# Mutating a nanobody against a HigA family antitoxin

A phenylalanine is the only aromatic residue in the site studied here, which otherwise comprises a proline-rich loop, an acidic helix and a mixed polar and nonpolar patch. The target is a bacterial addiction module antidote protein of the HigA family, and the binder is a 118-residue nanobody. Every structure is a prediction, and each reported effect rests on a computed assessment of the interface, not on an experiment.

Target sequence: MSKSSTTTNGPVNRLPPVHPGEVLREELKERGLTASALSRALDVPVTRVTDVLNGRRGVTADTALRLARFFGGSPQFWLNLQQSHDLKVAEAKAGDVIRKRVRPAA

Starting nanobody: QVQLVESGGGLVQAGGSLRLSCVVSGSIDRHVLMGWYRQAPGKQRELVAAIYGESLTIYVDSVKGRFTISKDNAKKTVYLQMNSLKPEDTADYFCNLRDPNYPIKEVWGQGTQVTVSS

Predicted structure:
């Protein structure tokens, strides 16, 4: 008789509460790249890069594709960081209200 | 195939210190997102600290100033130095890794128990 107990209790916050711009800043620091150099490499305006680095702008799919092409890896890495950040912000702002006003189905 | 093995847990008095280690085996990229999570009985698993690259560290507020995450790339090991331990820090501690060069998926260790007596 197999037990039905589970070890599938996943973590509540699987990704750290970090803006993708902080990760990008670390990548630039370790490579000795400026925001201006990165903007030329990505073929985007420098303000697009600096806004991401300073947390004023999120990473869009277009930016994620360019970052993955330049740094390697998957665009999903950047998009998952962005998504996790957005979810944590939304939870902090409206989580209690949502739990109170939205009932689970069935 | 990446595997994570935690060690360093144990029983310690309140106010004491422990250092957890997470040894990474297998092939990983230079820059992965690694972290420590904990799960107390009856509670959900929660982030404690994370590290990316050489210097980007993240901590939850309840451990700031008491815990320090660090890594040793030569030993492929991530550490969690836990100081000024409190009974509420009692939990199973798990190491976590994401490798962006393969389809994004989490890798977990088996956990190491930390018990802080009052």
């Amino acid at each position: 008789m197999s037990k039905s107990s589970t070890t599938t209790n996943g973590p509540v916050n699987r990704l750290p509460p970090v803006h993708p711009g902080e990760v990008l800043r670390e990548e630039l620091k370790e490579r000795g790249l400026t925001a201006s150099a990165l903007s030329r490499a990505l073929d985007v305006p420098v303000t697009r890069v600096t806004d991401v680095l300073n947390g004023r702008r999120g990473v869009t799919a277009d930016t994620a594709l360019r970052l993955a092409r330049f740094f390697g890896g998957s665009p999903q890495f950047w998009l998952n960081l962005q998504q996790s950040h957005d979810l944590k912000v939304a939870e902090a702002k409206a989580g209690d209200v949502i739990r109170k006003r939205v009932r689970p189905a069935a | 195939q990446v595997q994570l093995v935690e060690s360093g847990g144990g029983l310690v008095q309140a106010g004491g210190s422990l250092r957890l280690s997470c040894v990474v085996s297998g092939s990983i990229d230079r820059h992965v997102l690694m972290g420590w999570y904990r799960q107390a009985p009856g509670k959900q698993r929660e982030l404690v600290a994370a590290i990316y690259g050489e210097s980007l560290t993240i901590y939850v507020d309840s451990v700031k100033g008491r815990f320090t995450i660090s890594k040793d790339n030569a030993k492929k090991t991530v550490y969690l130095q836990m100081n000024s331990l409190k009974p509420e820090d009692t939990a199973d501690y798990f190491c976590n890794l994401r490798d962006p060069n393969y389809p994004i998926k989490e890798v977990w260790g088996q956990g190491t128990q930390v018990t802080v007596s009052s």

Numbering is sequential along each chain and follows no antibody scheme. Mutations are always in the binder, and each variant is compared with the working design, the best one up to that point.

## 1. L56R and E106Y

In the starting design, L56 of CDR2 packs against target E22, V23 and E26, while E106 of CDR3 forms a salt bridge with target R14. Once L56R and E106Y are introduced, the predicted interaction weakens sharply. The variant cannot be placed on the target with confidence. Losing a nonpolar contact, a charge pair or both could be responsible.

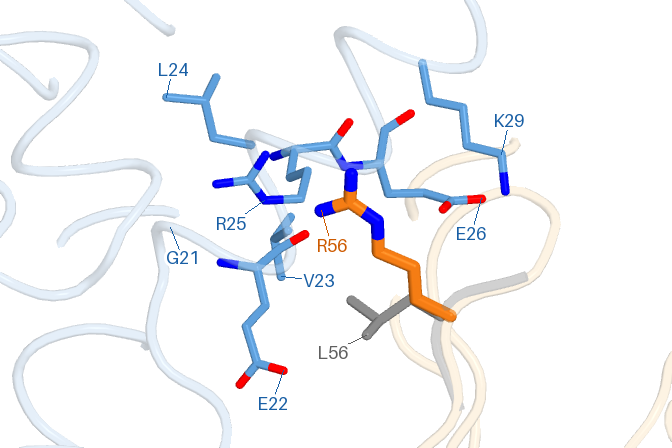
L56R near target E22, V23 and E26, overlaid on the earlier pose, with the old side chain gray, the new one orange and target residues blue. Only one of the repeated predictions is pictured each time, with dashes for its possible hydrogen bonds; only those that persist from model to model count as bonds in the text.

## 2. Y52K and E54R

Y52 of CDR2 lies against target V23, E26, E27 and F77 and hydrogen bonds to E27. The backbone of binder E54 bonds to target E26 and E30. Carrying Y52K and E54R, the nanobody is predicted to be a much weaker binder than the working design. No reliable pose emerges. Positive charge might seem suited to an acidic helix, but it may not make up for the tyrosine's broad packing surface.

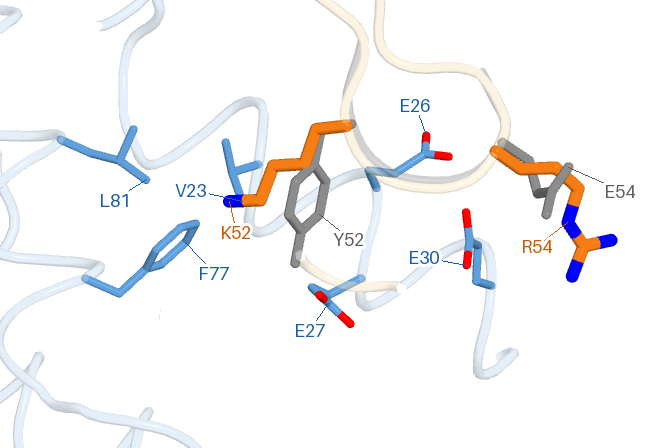
Y52K and E54R near target V23, E26, E27, E30 and F77, overlaid on the earlier pose.

## 3. N101Q

N101 of CDR3 hydrogen bonds to the backbone of target G73. The N101Q variant is predicted to bind the target better, and it becomes the working design.

The pose shifts, and Q101 bonds to both the backbone and side chain of target S74 while packing on F77. Binder P100 and P103 gain contacts with target N80, and P100 also reaches L81, although binder H31 and E54 stop packing on target E30. The extra methylene probably lets the amide reach new partners while the chain rests on the aromatic ring.

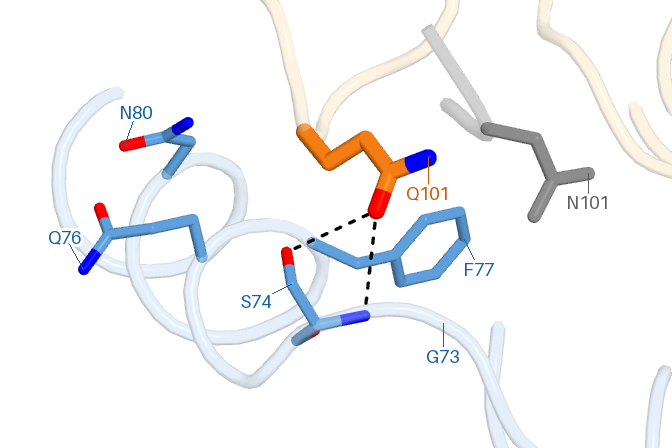
N101Q with target G73, S74, F77 and N80, the old binder overlaid on the new pose.

## 4. G53Y

G53 of CDR2 only grazes target E26 and E30. With G53Y in place, the modelled interaction weakens greatly.

Y53 packs along target V23, E26, E27 and E30 and hydrogen bonds to E27, but binder Y52 loses its own bond to E27 and its packing on E26. Binder R30 pairs with target E27 and E30 while approaching the like-charged R31. The new ring appears to compete with a tyrosine that was already well placed.

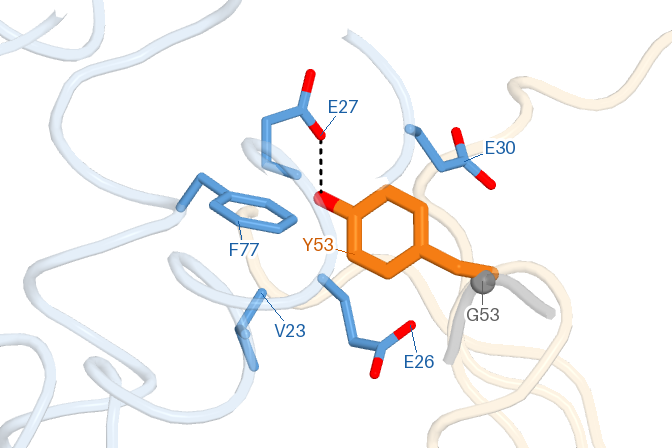
G53Y with target V23, E26, E27, E30 and F77.

## 5. E54G

Binder E54 hydrogen bonds through its backbone to target E26 and E30. Carrying E54G, the nanobody is expected to bind about as well as the working design, which is retained.

G54 makes the same backbone bonds. Elsewhere, binder Y37 gains packing on target R14 and binder H31 loses its bond to target E30. Position 54 seems to contribute mainly through its main chain.

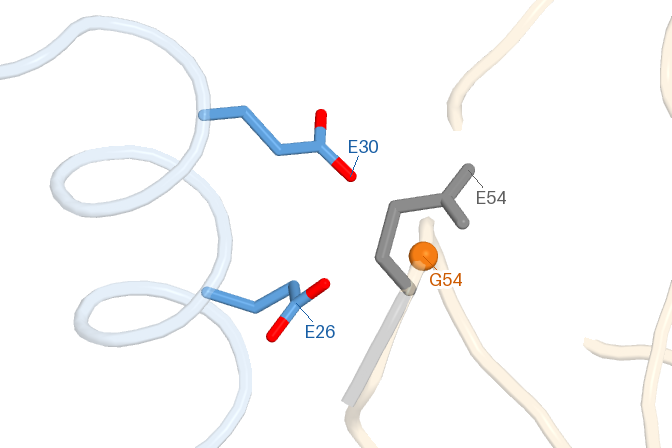
E54G with target E26 and E30.

## 6. L33S and P100T

L33 of CDR1 rests on target P16. P100 of CDR3 packs on target F77 and L81, and its backbone bonds to N80. The variant with L33S and P100T is predicted to bind far worse. Its pose is too uncertain to assign contacts. Both mutations put hydroxyl groups against nonpolar surfaces, a plausible cost that cannot be divided between them.

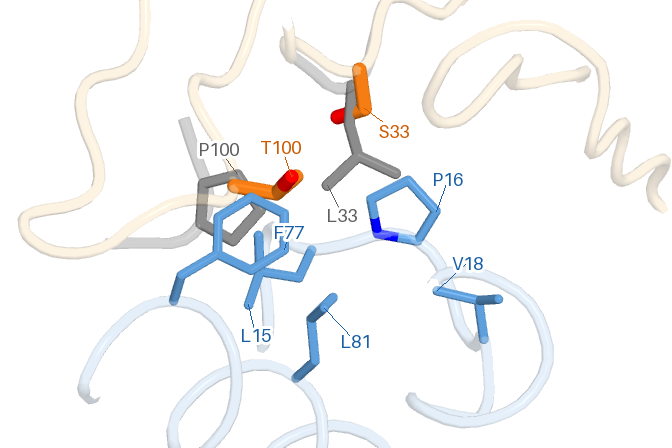
L33S and P100T near target P16, F77 and L81, overlaid on the earlier pose.

## 7. P100W and P103Q

Binder P100 sits against target F77 and L81, and binder P103 against N80. Once P100W and P103Q are introduced, the computed interaction becomes much weaker.

W100 still touches F77 and L81 but lacks the backbone bond to N80, and Q103 has no stable partner. The pose shifts, separating binder L33 from target P16 and breaking the bond from binder Y37 to the R14 backbone. Added bulk or the loss of two loop-stiffening prolines may explain the movement.

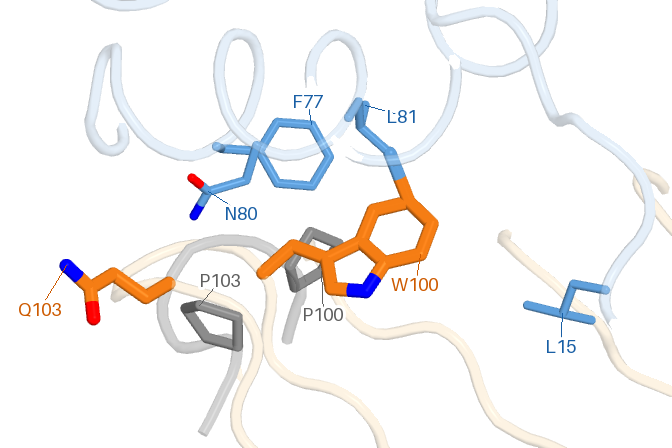
P100W and P103Q with target L15, F77, N80 and L81.

## 8. D99W

D99 of CDR3 makes only marginal contact with target F77. Carrying D99W, the nanobody is predicted to be a far weaker binder.

The tryptophan finds no lasting contact. The pose shifts, and binder L33 and Y37 again lose their packing on target P16 and bond to R14, respectively. The aspartate may help shape CDR3, or there may be no room for a large ring.

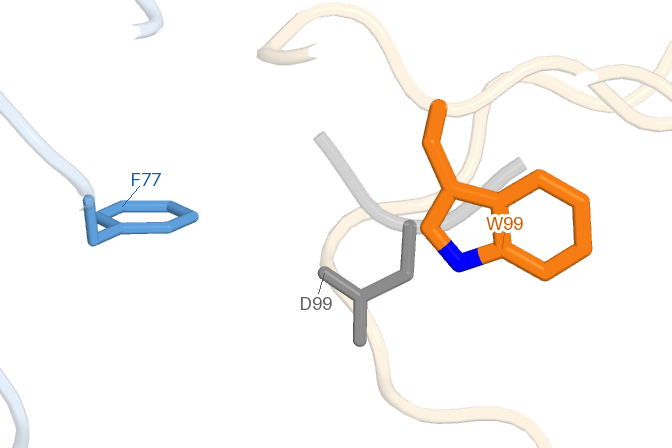
D99W with target F77.

## 9. G53D

Binder G53 lies at the edge of contact with target E26 and E30. The G53D variant is expected to bind much worse, and it yields no dependable pose. Repulsion from the glutamates is plausible. Since tyrosine also fares badly here, the loop may need the small size or backbone freedom of glycine.

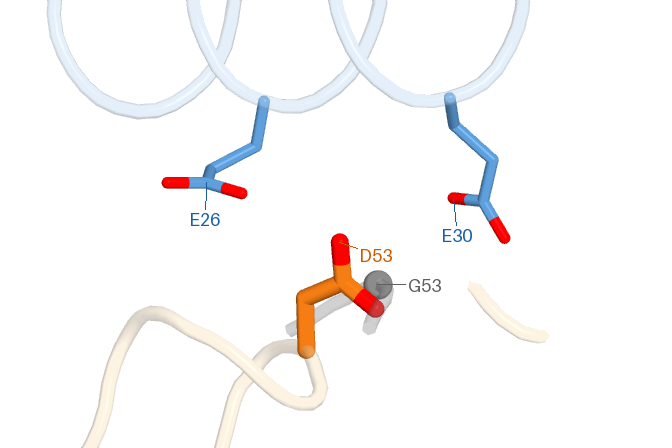
G53D near target E26 and E30, overlaid on the earlier pose.

## 10. H31P and R98I

H31 of CDR1 hydrogen bonds to target E30, and R98 of CDR3 packs on target R14 and L15. Once H31P and R98I are introduced, the predicted interaction strengthens. Both join N101Q in the working design.

P31 packs on target F77, while I98 keeps the contacts with R14 and L15. Binder Y37 gains packing on R14, and binder P103 on target N13. Proline adds nonpolar surface by the phenylalanine, and isoleucine removes a positive charge beside a target arginine. Either could help, and neither is tested alone.

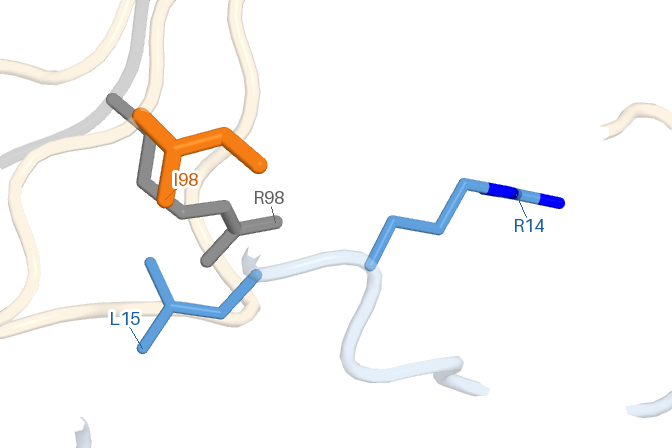
R98I with target R14 and L15.

## 11. I28V and D29S

Neither I28 nor D29 of CDR1 touches the target consistently. Carrying I28V and D29S, the nanobody is predicted to be a weaker binder than the working design. The new residues also stay clear of the target, and binder P103 loses its packing on target N13. The contacts do not readily explain this result.

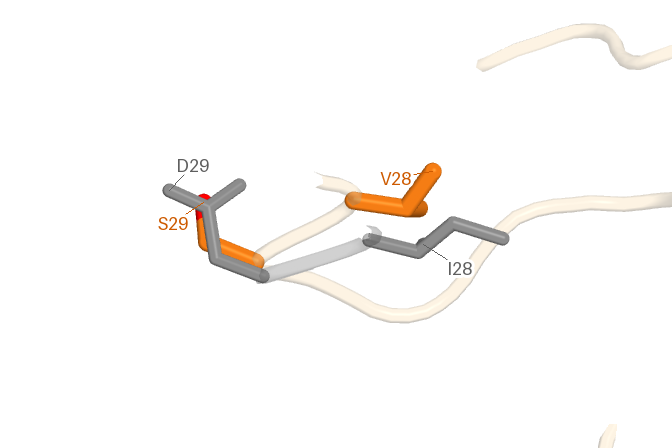
I28V and D29S, with no target residue close enough to be drawn.

## 12. P100L

Binder P100 now packs on target L15, F77 and L81, with its backbone bonded to N80. The P100L variant is predicted to bind far worse.

L100 keeps all these contacts, and binder Y102 and I104 gain packing on target Q76 and V12, respectively. However, binder P31 leaves target F77, I58 leaves V18 and I98 leaves R14. This single mutation suggests that proline supplies a shape or rigidity that hydrophobicity alone cannot replace.

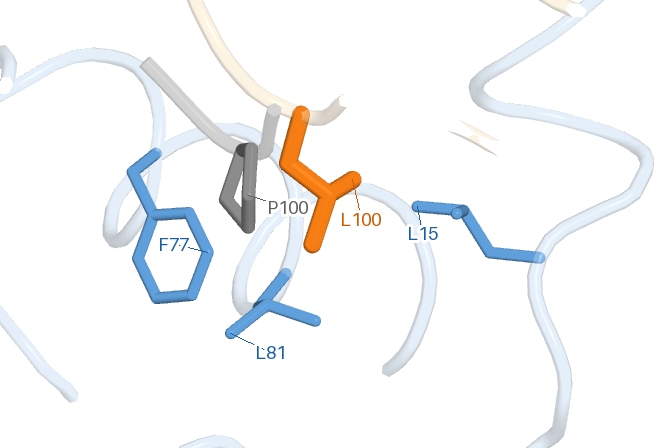
P100L with target L15, F77 and L81.

## 13. P31F and P100F

Binder P31 and P100 both touch target F77, and P100 also meets L15, N80 and L81. With P31F and P100F, the modelled interaction weakens.

F31 packs on target G72 and F77, and F100 retains the proline's contacts. The pose shifts, however, and binder Q101 loses its hydrogen bonds to target S74. The larger rings may crowd the area around F77.

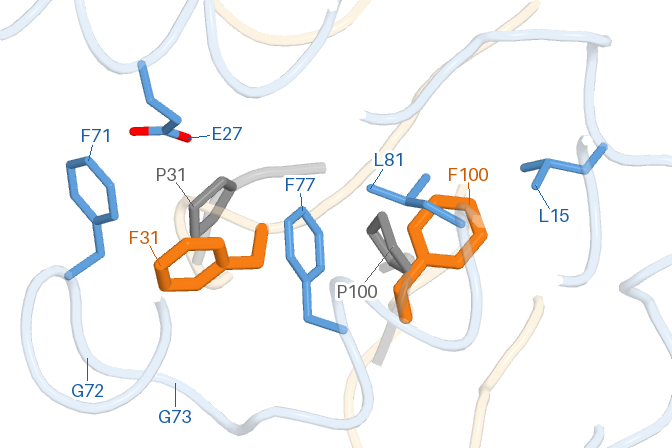
P31F and P100F with target L15, G72, F77 and L81.

## 14. E54N and P100V

Binder E54 bonds through its backbone to target E26 and E30, with its charge close to E30. Binder P100 occupies the L15, F77 and L81 patch. Carrying E54N and P100V, the nanobody is expected to be a weaker binder.

N54 adds a hydrogen bond and packing with E30. V100 covers the same patch but lacks the backbone bond to target N80. The pose shifts, and binder P103 leaves target N13 and N80. Given the results with E54G and P100L, the valine is the likelier cause, though it is not isolated.

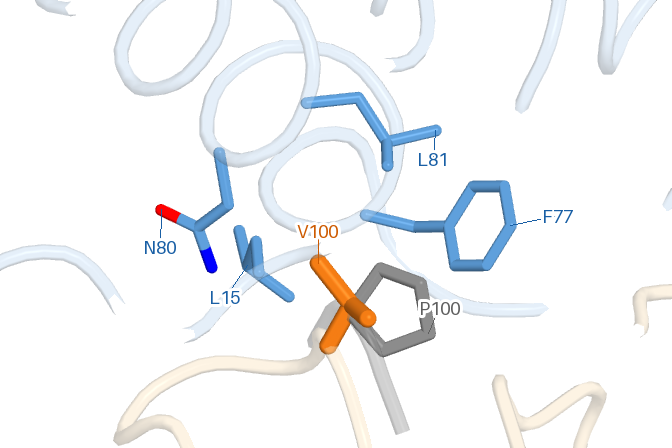
P100V with target L15, F77, N80 and L81.

## 15. I104R

I104 of CDR3 packs on target P11. The I104R variant is predicted to bind about the same, and the working design stays unchanged. R104 makes no persistent contact, so the packing on P11 probably contributes little.

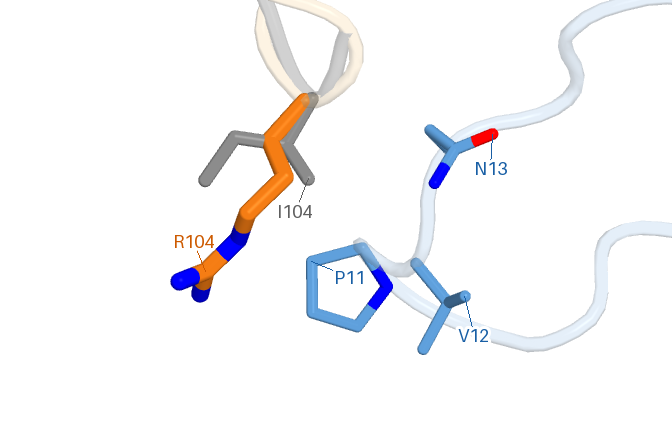
I104R with target P11, V12 and N13.

## 16. P100E and Q101G

Binder P100 packs on target L15, F77 and L81, while Q101 packs on G73 and F77 and bonds to S74 and N80. Once P100E and Q101G are introduced, the predicted interaction weakens sharply.

In a shifted pose, E100 touches only F77 and G101 merely brushes S74. A carboxylate is a poor match for the nonpolar patch, and glycine has no amide side chain for S74, so both probably contribute.

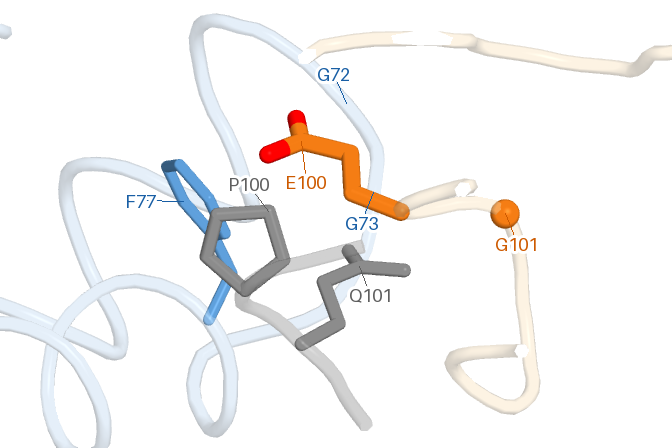
P100E and Q101G with target G72, G73 and F77, the old binder overlaid on the new pose.

## 17. L56N

Binder L56 packs on target V18, E22 and V23. Carrying L56N, the nanobody is predicted to be a much weaker binder.

It adopts a different pose, in which N56 touches only target E26. Asparagine is close to leucine in size, so the valines probably need a nonpolar partner. The earlier variant containing L56R is consistent with this reading.

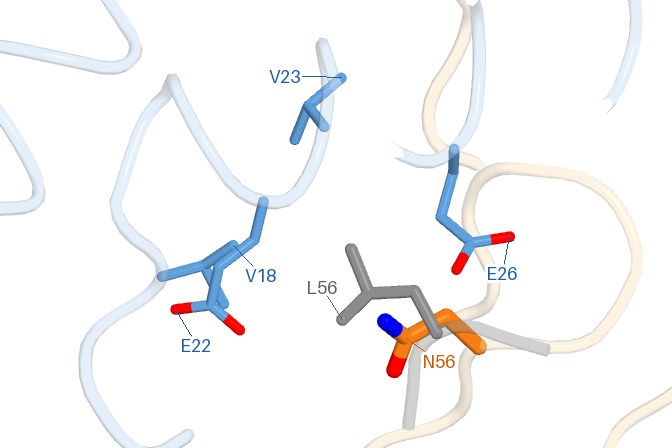
L56N with target V18, E22, V23 and E26.

## 18. D99I

Binder D99 sits just within reach of target F77. The D99I variant is expected to bind worse.

I99 forms no steady contact, and the pose shifts. Despite new contacts elsewhere, binder P31 leaves target F77, Y37 stops packing on R14 and P100 leaves L15. As with D99W, the effect seems indirect, suggesting that aspartate helps position the loop.

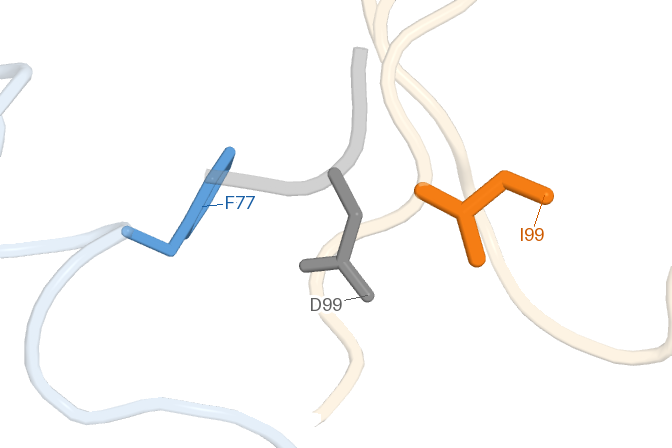
D99I with target F77.

## The resulting design

The best design carries H31P, R98I and N101Q. It is predicted to bind far better than the starting nanobody, although its modelled interface is only moderately confident.

Final sequence: QVQLVESGGGLVQAGGSLRLSCVVSGSIDRPVLMGWYRQAPGKQRELVAAIYGESLTIYVDSVKGRFTISKDNAKKTVYLQMNSLKPEDTADYFCNLIDPQYPIKEVWGQGTQVTVSS

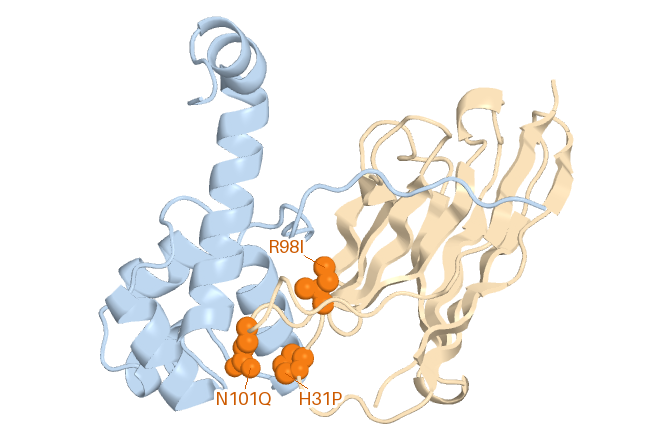
The whole final complex, with the target pale blue, the binder pale orange and the side chains that differ from the start as orange spheres.

## What the predictions favor

Around target F77, L15 and L81, the predictions favor a compact, rigid proline at binder position 100, and every variant replacing it fares worse. Beside it, glutamine at 101 reaches target S74 and packs on F77. Proline at 31 and isoleucine at 98 are favored as a pair.

Along the acidic helix, the preferred arrangement is tyrosine at binder position 52, glycine at 53 and a nonpolar leucine at 56 facing target V18 and V23. Binder L33 on target P16, and Y37 and E106 on R14, persist in the best design, though their individual contributions are untested. Binder positions 54 and 104 tolerate glycine and arginine, respectively.

The changes to avoid are side chains at 53, hydrophobic replacements for D99, polar residues at 56, and trading Y52 and E54 together for positive charges. Against this target, added bulk and new contacts are not favored when they displace the packing and hydrogen bonds already in place.